# Substitutions in a minibinder against a stress-response A/B barrel protein

The target is a stress-response A/B barrel domain-containing protein from Sulfoacidibacillus, possibly one domain of a longer chain. The binding site is a largely helical surface, together with a loop and neighboring strands.

Target sequence: MVEHVVLIKWKADVSEAEKQHLLESLKALRDQIEGIQELRVGHNFSARSLGYDAGLVVTFADVESLSSYGPHPLHQKVAVRLNQAADLLALDFHPL

Starting binder, 79 residues: SKKELEKKLLKLLKKFVREYIKDDPELSKKYKSKEALEKAIDKAVDVFKEILDEVIDEKGEEALIDLAKAFIKSFLNPQ

Predicted structure:
Amino acid sequence: MVEHVVLIKWKADVSEAEKQHLLESLKALRDQIEGIQELRVGHNFSARSLGYDAGLVVTFADVESLSSYGPHPLHQKVAVRLNQAADLLALDFHPL
Amino acid sequence: SKKELEKKLLKLLKKFVREYIKDDPELSKKYKSKEALEKAIDKAVDVFKEILDEVIDEKGEEALIDLAKAFIKSFLNPQ
Repeated sequence: MVEHVVLIKWKADVSEAEKQHLLESLKALRDQIEGIQELRVGHNFSARSLGYDAGLVVTFADVESLSSYGPHPLHQKVAVRLNQAADLLALDFHPL
Repeated sequence: SKKELEKKLLKLLKKFVREYIKDDPELSKKYKSKEALEKAIDKAVDVFKEILDEVIDEKGEEALIDLAKAFIKSFLNPQ
């Protein structure tokens, strides 16, 4: 089991509509890409977040499924726009 | 034509992938063999073509070139 975590910090010129569109596009990937066990995305409500505005957590069965997700066309369609709109920080871990 | 623009963008994509990998020490190590590099380029072309098919009629050429550059960064350093 692999947990893929992405923290999202929006750039200054990104509209609220674009932010909402991108988060909804991420949410929709759960049903579009084989190998995703769970996917959760949401707005940060903490004050001590180093300026990060949103978070994504994706659960995969294994590293191979994570490795297939990265280059997947439907993920890249969202990821390209997300990278243009935000600074991203990611980490991957096996649950203890 | 749409088809000629797509061919141009895929050619540019291949050029950009080689340049991006060449300029990054870690990616240069990962893709040091010709076989590994060409495989990565072929995969990048396949994935980007699917993206282009969805947006090519909606964006100008300059925006599509910017999209190709953003795609390469995302594809080679996936989040």

All structures and outcomes here come from computed predictions, not from measurements of binding.

The starting binder lays its third and fourth helices against the target from Pro71 to Gln84, while its tail reaches the target's Gly70, His75 and Leu88. Each mutant is made from, and compared with, the parent sequence, meaning the best design so far. Substitutions always refer to the binder.

## Asp66Leu

If the binder undergoes Asp66Leu, its complex with the target is predicted to form about as readily as before. Both side chains, on the fourth helix, only graze the target's Gln84, so the leucine probably has little surface to bury. The parent sequence stays.

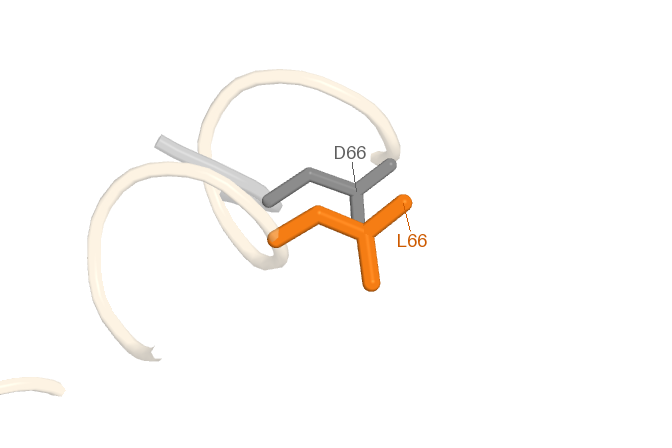
Asp66Leu, with no target residue near enough to draw; close-ups show old side chains in gray, new ones in orange and target residues in blue. Each close-up shows one of several predicted models, with close polar atoms joined by dashes; a bond that most other predictions lack is treated as absent in the text.

## Gln79Val

The binder bearing Gln79Val is predicted to engage the target more tightly than the parent sequence does. The terminal glutamine rests on the target's Leu88 and makes a backbone hydrogen bond with its His75. Valine keeps both interactions and adds packing against the target's Val6. A compact, nonpolar side chain plausibly suits these hydrophobic strand residues better than an amide. Val79 is carried forward.

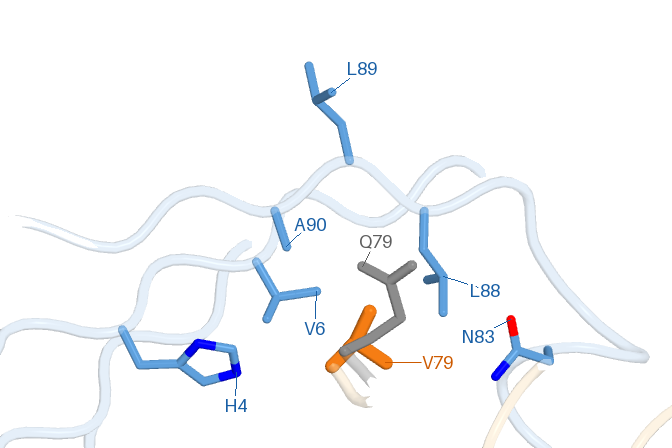
Gln79Val beside target His4, Val6, Asn83, Leu88, Leu89 and Ala90.

## Asp66Glu + Ala70Glu + Lys73Glu

Asp66Glu + Ala70Glu + Lys73Glu seems, in the prediction, to hurt binding badly. In the parent sequence, Ala70 sits against the target's Gln84, while Asp66 and Lys73 brush its Gln84 and Asn83, respectively. The mutant has no reliable docked structure. Crowding at position 70 or repulsion among glutamates on successive helical turns could be responsible. The set is discarded.

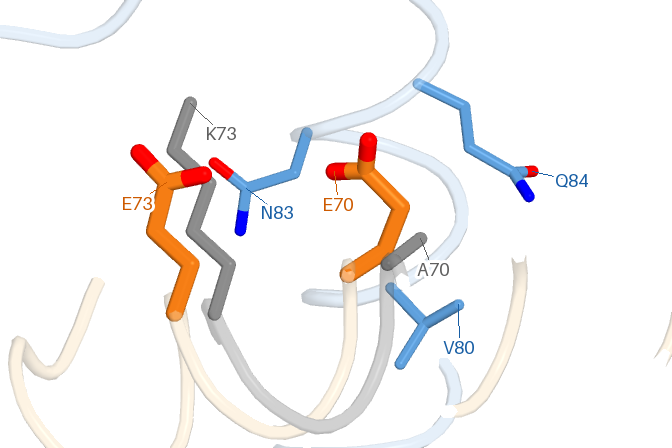
Ala70Glu and Lys73Glu with target Val80, Asn83 and Gln84.

## Phe75Ser

With Phe75Ser, the complex is predicted to form far less readily. The phenylalanine, on the fourth helix, lies against the target's Pro71 and Gln76; with serine, the binder cannot be placed with confidence. Aromatic rings stack well on proline, and serine is presumably too small and polar to replace that packing. Phe75 stays.

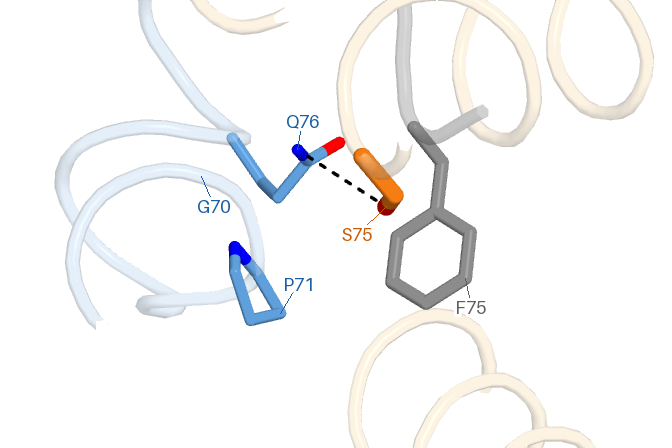
Phe75Ser with target Gly70, Pro71 and Gln76.

## Ala70Asp + Phe71Asn + Phe75Leu

The binder bearing Ala70Asp + Phe71Asn + Phe75Leu is expected to engage the target far less tightly than the parent sequence does. Besides altering the Ala70 and Phe75 contacts, it removes the Phe71 ring that covers the target's Gln76 and Val80. No dependable binding arrangement emerges. Stripping nonpolar surface from this helix face is a likely cause, though no single substitution can be blamed. None is kept.

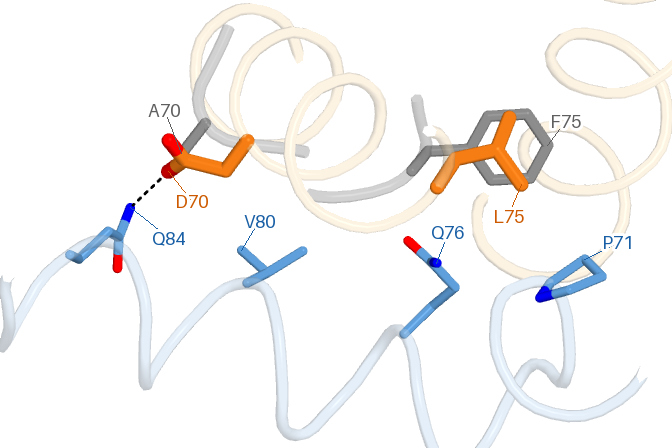
Ala70Asp and Phe75Leu with target Pro71, Gln76, Val80 and Gln84.

## Leu67Tyr + Phe75Tyr

Leu67Tyr + Phe75Tyr appears to help predicted binding. Tyr67, on the fourth helix, takes over leucine's contact with the target's Val80. Tyr75 keeps a ring against the target's Pro71 and Gln76 and gains a backbone hydrogen bond with Gln76. Nearby, the binder's Ile51 shifts from the target's Gln76 toward its Pro73. Tyrosine offers a broad packing face with a polar tip, which may suit this mixed surface. Both are carried forward, with their separate contributions unknown.

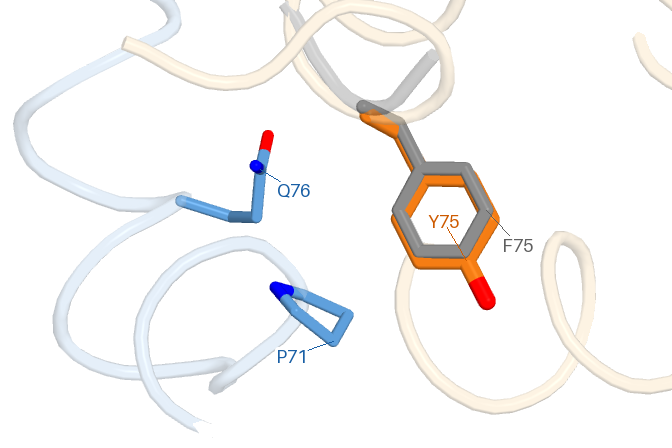
Phe75Tyr with target Pro71 and Gln76.

## Glu38Lys + Ile51Val + Glu54Asp

If the binder undergoes Glu38Lys + Ile51Val + Glu54Asp, the complex is predicted to form more readily. All lie on the third helix, where position 38 makes no lasting target contact. Ile51 touches the target's Pro73 and Lys77, whereas Val51 touches its Gln76 and Lys77. Asp54 preserves glutamate's packing and salt bridge with that lysine.

Shorter side chains may let the helix settle better, although the contacts do not clearly explain the gain. The binder's Tyr75 even loses its backbone hydrogen bond, suggesting that bond is dispensable. The whole set joins the parent sequence.

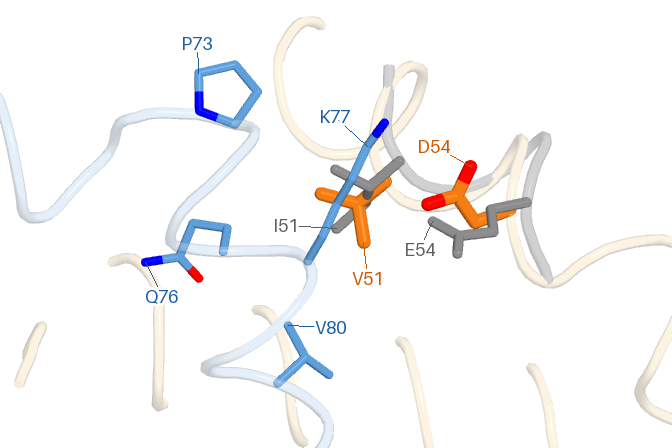
Ile51Val and Glu54Asp with target Pro73, Gln76, Lys77 and Val80.

## Gly60Ser

The binder bearing Gly60Ser is predicted to engage the target about as tightly as the parent sequence does. Neither residue makes steady target contact from the loop preceding the fourth helix, which apparently tolerates a small side chain. Gly60 stays.

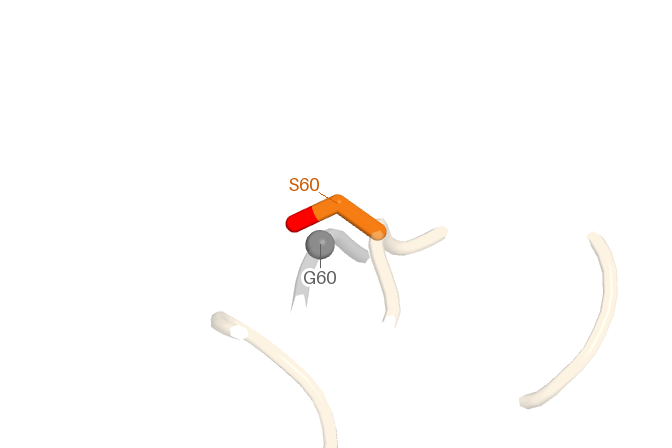
Gly60Ser, with no target residue close enough to show.

## Val79Gln

The reversion Val79Gln looks harmful to predicted binding. In the current parent sequence, Val79 nestles against the target's Val6, Leu88 and Ala90. Glutamine keeps the Leu88 contact and the backbone hydrogen bond with the target's His75, but loses Val6 and Ala90. Testing the exchange in both directions strengthens the inference that nonpolar packing matters here. Val79 is retained.

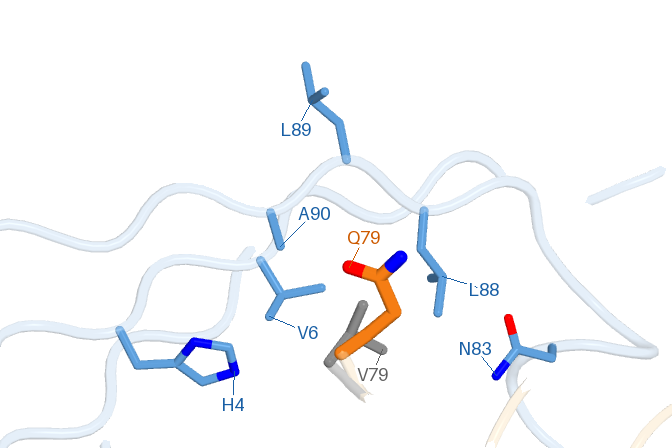
Val79Gln beside target His4, Val6, Asn83, Leu88, Leu89 and Ala90.

## Ile41Val + Lys59Glu

With Ile41Val + Lys59Glu, the complex is predicted to form about as readily as before. Position 41, on the third helix, has no steady target contact. In the following loop, Lys59 puts a positive charge near the target's Arg81. Glu59 turns that into a salt bridge, and the binder's Tyr67 now also leans on Arg81.

Attractive chemistry does not guarantee a gain: an exposed salt bridge may be worth little, or Ile41Val may offset it. Neither substitution is taken up from this mutant.

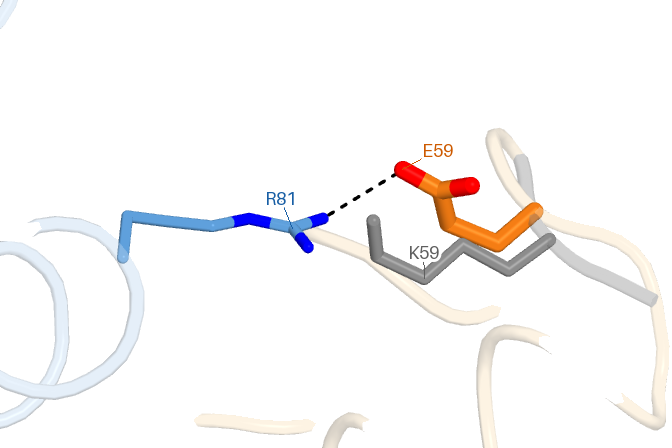
Lys59Glu with target Arg81.

## Ser74Ala + Tyr75His

The binder bearing Ser74Ala + Tyr75His is predicted to engage the target far less tightly than the parent sequence does. Ser74, on the fourth helix, touches the target's Val80 and hydrogen-bonds to its Gln76 and Asn83. Alanine keeps the Val80 contact and a backbone bond with Gln76, and adds the target's Ala79, but has no hydroxyl for side-chain bonds. The binder's new His75 leaves the target's Pro71 and only skims Gln76.

The third helix also loses its packing on the target's Pro73 and part of that on Gln76. New contacts from the binder's Ala70 to target Asn83, and from its Val79 to target Tyr69, evidently fail to compensate. Either substitution could be unseating the binder, and both are dropped.

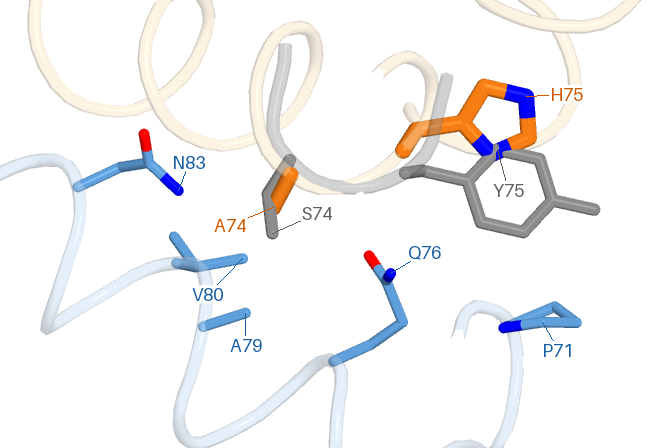
Ser74Ala and Tyr75His with target Pro71, Gln76, Ala79, Val80 and Asn83.

## Asp46Lys + Glu50Ile + Lys59Glu

Asp46Lys + Glu50Ile + Lys59Glu seems to improve predicted binding. Position 46, on the third helix, makes no persistent target contact. A turn along, Ile50 replaces a charged side chain against the target's nonpolar Pro73. Glu59 again pairs with the target's Arg81, and the binder's Tyr67 again gains packing there.

Since Lys59Glu gave no net gain alongside Ile41Val, better hydrophobic coverage of Pro73 is an appealing explanation, but Glu50Ile is not tested alone. The full set is carried forward.

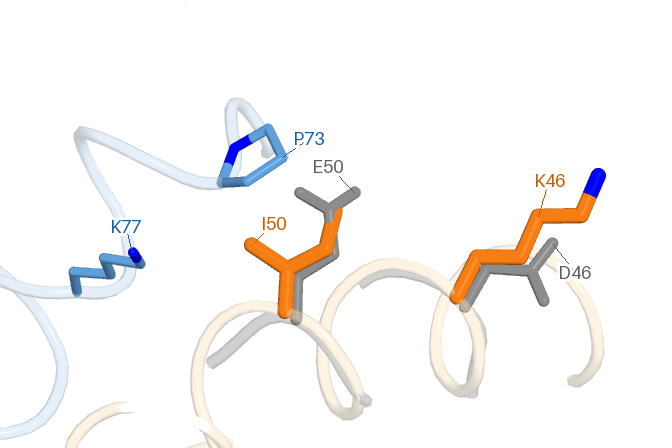
Glu50Ile and Asp46Lys with target Pro73 and Lys77.

## Tyr20Phe + Asp23Asn + Lys32Ser

If the binder undergoes Tyr20Phe + Asp23Asn + Lys32Ser, the complex is expected to form about as readily as before. Positions 20 and 23 lie on the first helix and position 32 in a loop. None holds a target contact before or after, which probably explains the indifference. The parent sequence stands.

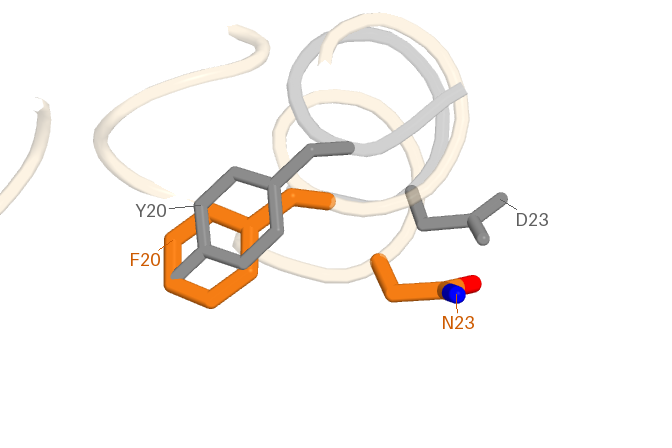
Tyr20Phe and Asp23Asn, with no target residue within drawing range.

## Lys7Arg + Tyr20Phe + Gly60Ser

The binder bearing Lys7Arg + Tyr20Phe + Gly60Ser is predicted to hold the target about as tightly as the parent sequence does. The first helix keeps its positive charge at position 7 and its ring at 20, and neither these nor loop position 60 steadily meets the target. None is adopted.

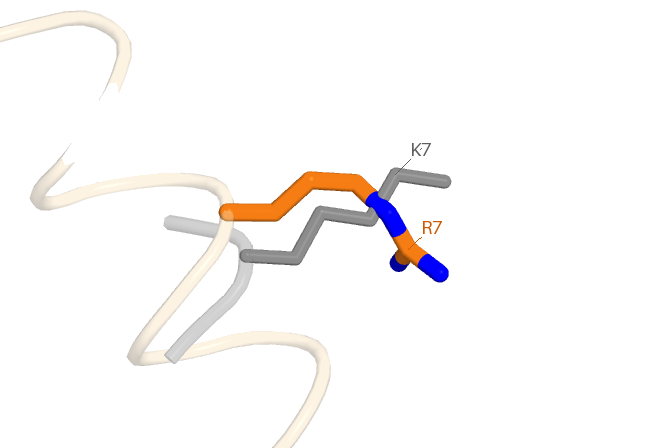
Lys7Arg, with no target residue near enough to draw.

## Glu59Gln + Ser74Phe + Tyr75Trp

Glu59Gln + Ser74Phe + Tyr75Trp appears very damaging to predicted binding. It removes the charge that pairs with the target's Arg81, replaces the small hydrogen-bonding serine with a bulky ring, and enlarges the ring facing the target's Pro71. The resulting complex is too uncertain to interpret. Crowding around the target's Gln76 is plausible, especially as earlier designs dock without Glu59. The set is rejected.

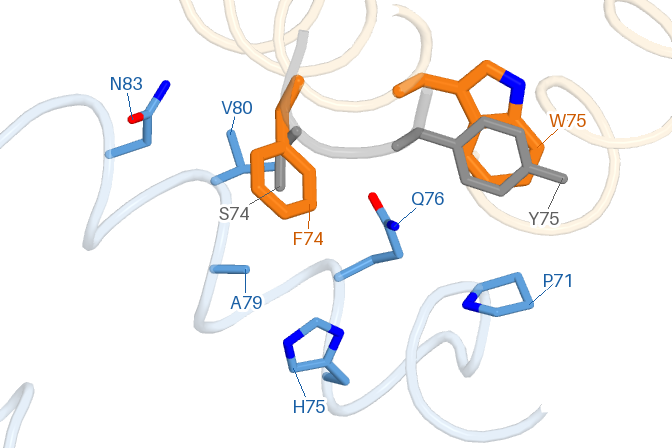
Ser74Phe and Tyr75Trp with target Pro71, His75, Gln76, Ala79, Val80 and Asn83.

## Glu58Thr

With Glu58Thr, the complex is predicted to form about as readily as before. Although this loop position adjoins the binder's salt-bridging Glu59, neither side chain makes steady target contact, so its charge seems unimportant. Glu58 stays.

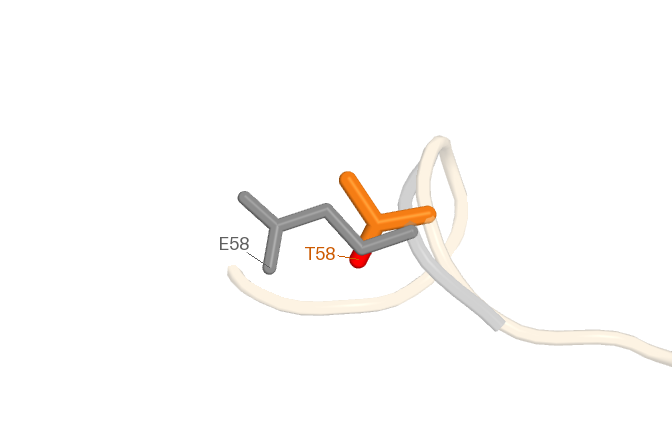
Glu58Thr, with no target residue close enough to show.

## Asp66Leu + Tyr67Phe + Pro78Leu

The binder bearing Asp66Leu + Tyr67Phe + Pro78Leu is predicted to engage the target far less tightly than the parent sequence does. Leu66 still only grazes the target's Gln84, and Phe67 preserves packing on its Val80 and Arg81. In the tail, however, Pro78 sits against the target's Gly70, whereas leucine merely brushes its Gly70, His75 and Gln76.

The binder's Ser74 loses its backbone bond with target Gln76 and its bond to Asn83, and Val79 loses its backbone bond with target His75. Proline's rigidity may hold this stretch in register, making Pro78Leu the leading suspect, though it is not isolated. The parent sequence is kept.

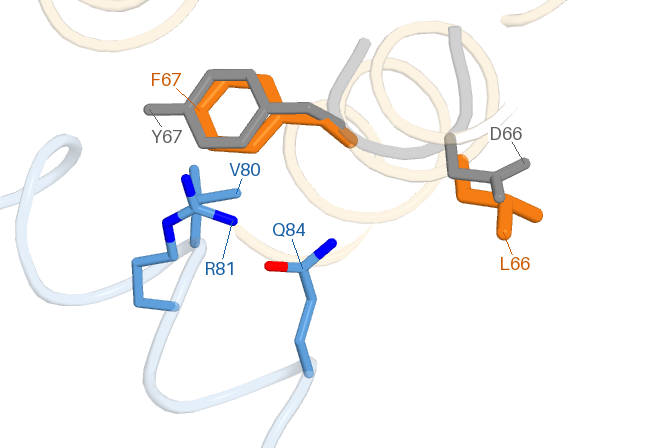
Tyr67Phe and Asp66Leu with target Val80, Arg81 and Gln84.

## Lys2Arg

Lys2Arg looks neutral for predicted binding. It exchanges one positive side chain for another at the start of the first helix, where neither has lasting contact with the target. Lys2 stays.

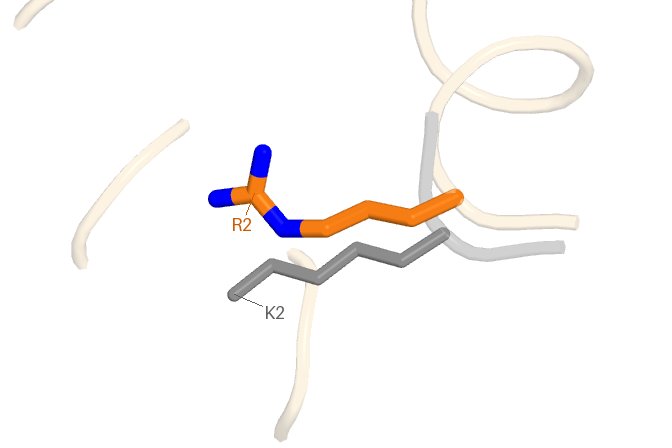
Lys2Arg, with no target residue within drawing range.

## Ile72Thr

If the binder undergoes Ile72Thr, the complex is predicted to form more readily. Neither residue makes steady target contact, so the contacts do not explain the gain. A smaller, more polar side chain might subtly change how the fourth helix sits within the binder, but that is conjecture. Thr72 is carried forward.

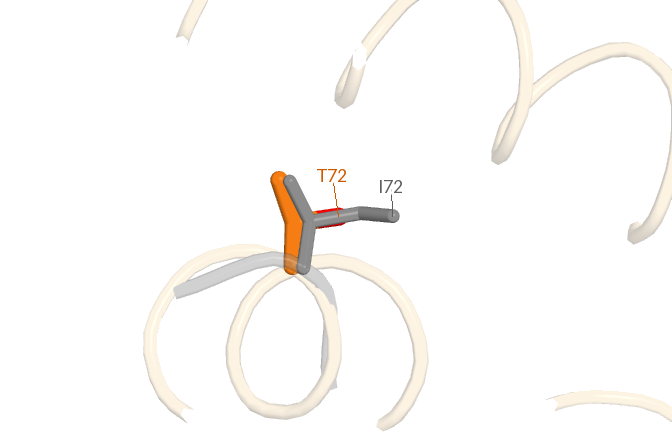
Ile72Thr, with no target residue near enough to draw.

## The resulting design and what the target favors

The Ile72Thr mutant is the best design overall, with a confidently modelled interface and predicted binding far better than the starting binder's. It carries Glu38Lys + Asp46Lys + Glu50Ile + Ile51Val + Glu54Asp + Lys59Glu + Leu67Tyr + Ile72Thr + Phe75Tyr + Gln79Val.

Final binder: SKKELEKKLLKLLKKFVREYIKDDPELSKKYKSKEALKKAIDKAVKVFKIVLDDVIDEEGEEALIDYAKAFTKSYLNPV

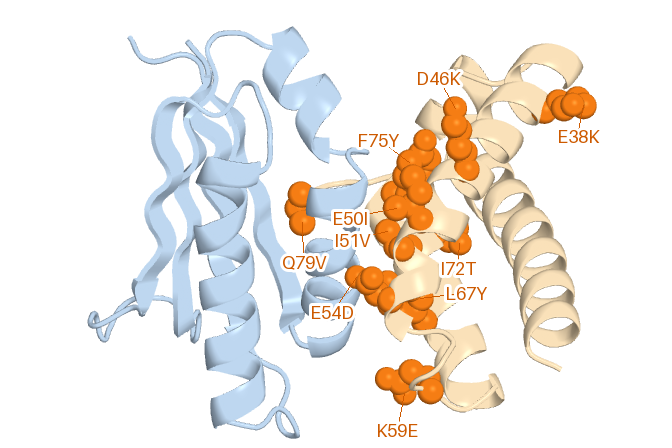
The final complex, with the target in pale blue, the binder in pale orange and side chains that differ from the start as orange spheres.

The predictions favor a binder whose fourth helix and tail fit closely around the target's Gln76. The clearest preferences are phenylalanine or tyrosine at binder position 75, against the target's Pro71, and nonpolar valine at 79, against its strands. With support only from combined substitutions, they also favor keeping the binder's small Ala70, aromatic Phe71, hydrogen-bonding Ser74 and rigid Pro78.

Around this core, the favored design sets the binder's nonpolar Val47, Ile50 and Val51 along the target's Pro73, Gln76 and Lys77, and its Tyr67 over the target's Val80 and Arg81. Acidic residues at binder positions 54 and 59 complement the target's Lys77 and Arg81, although their individual value is unproven. Most substitutions away from the interface matter little, but Thr72 is worth keeping.

The predictions argue against serine at binder position 75 and glutamine at 79. They also discourage combinations that put acids at 70, strip the ring from 71, remove the hydroxyl or add bulk at 74, or replace the proline that precedes the terminal valine.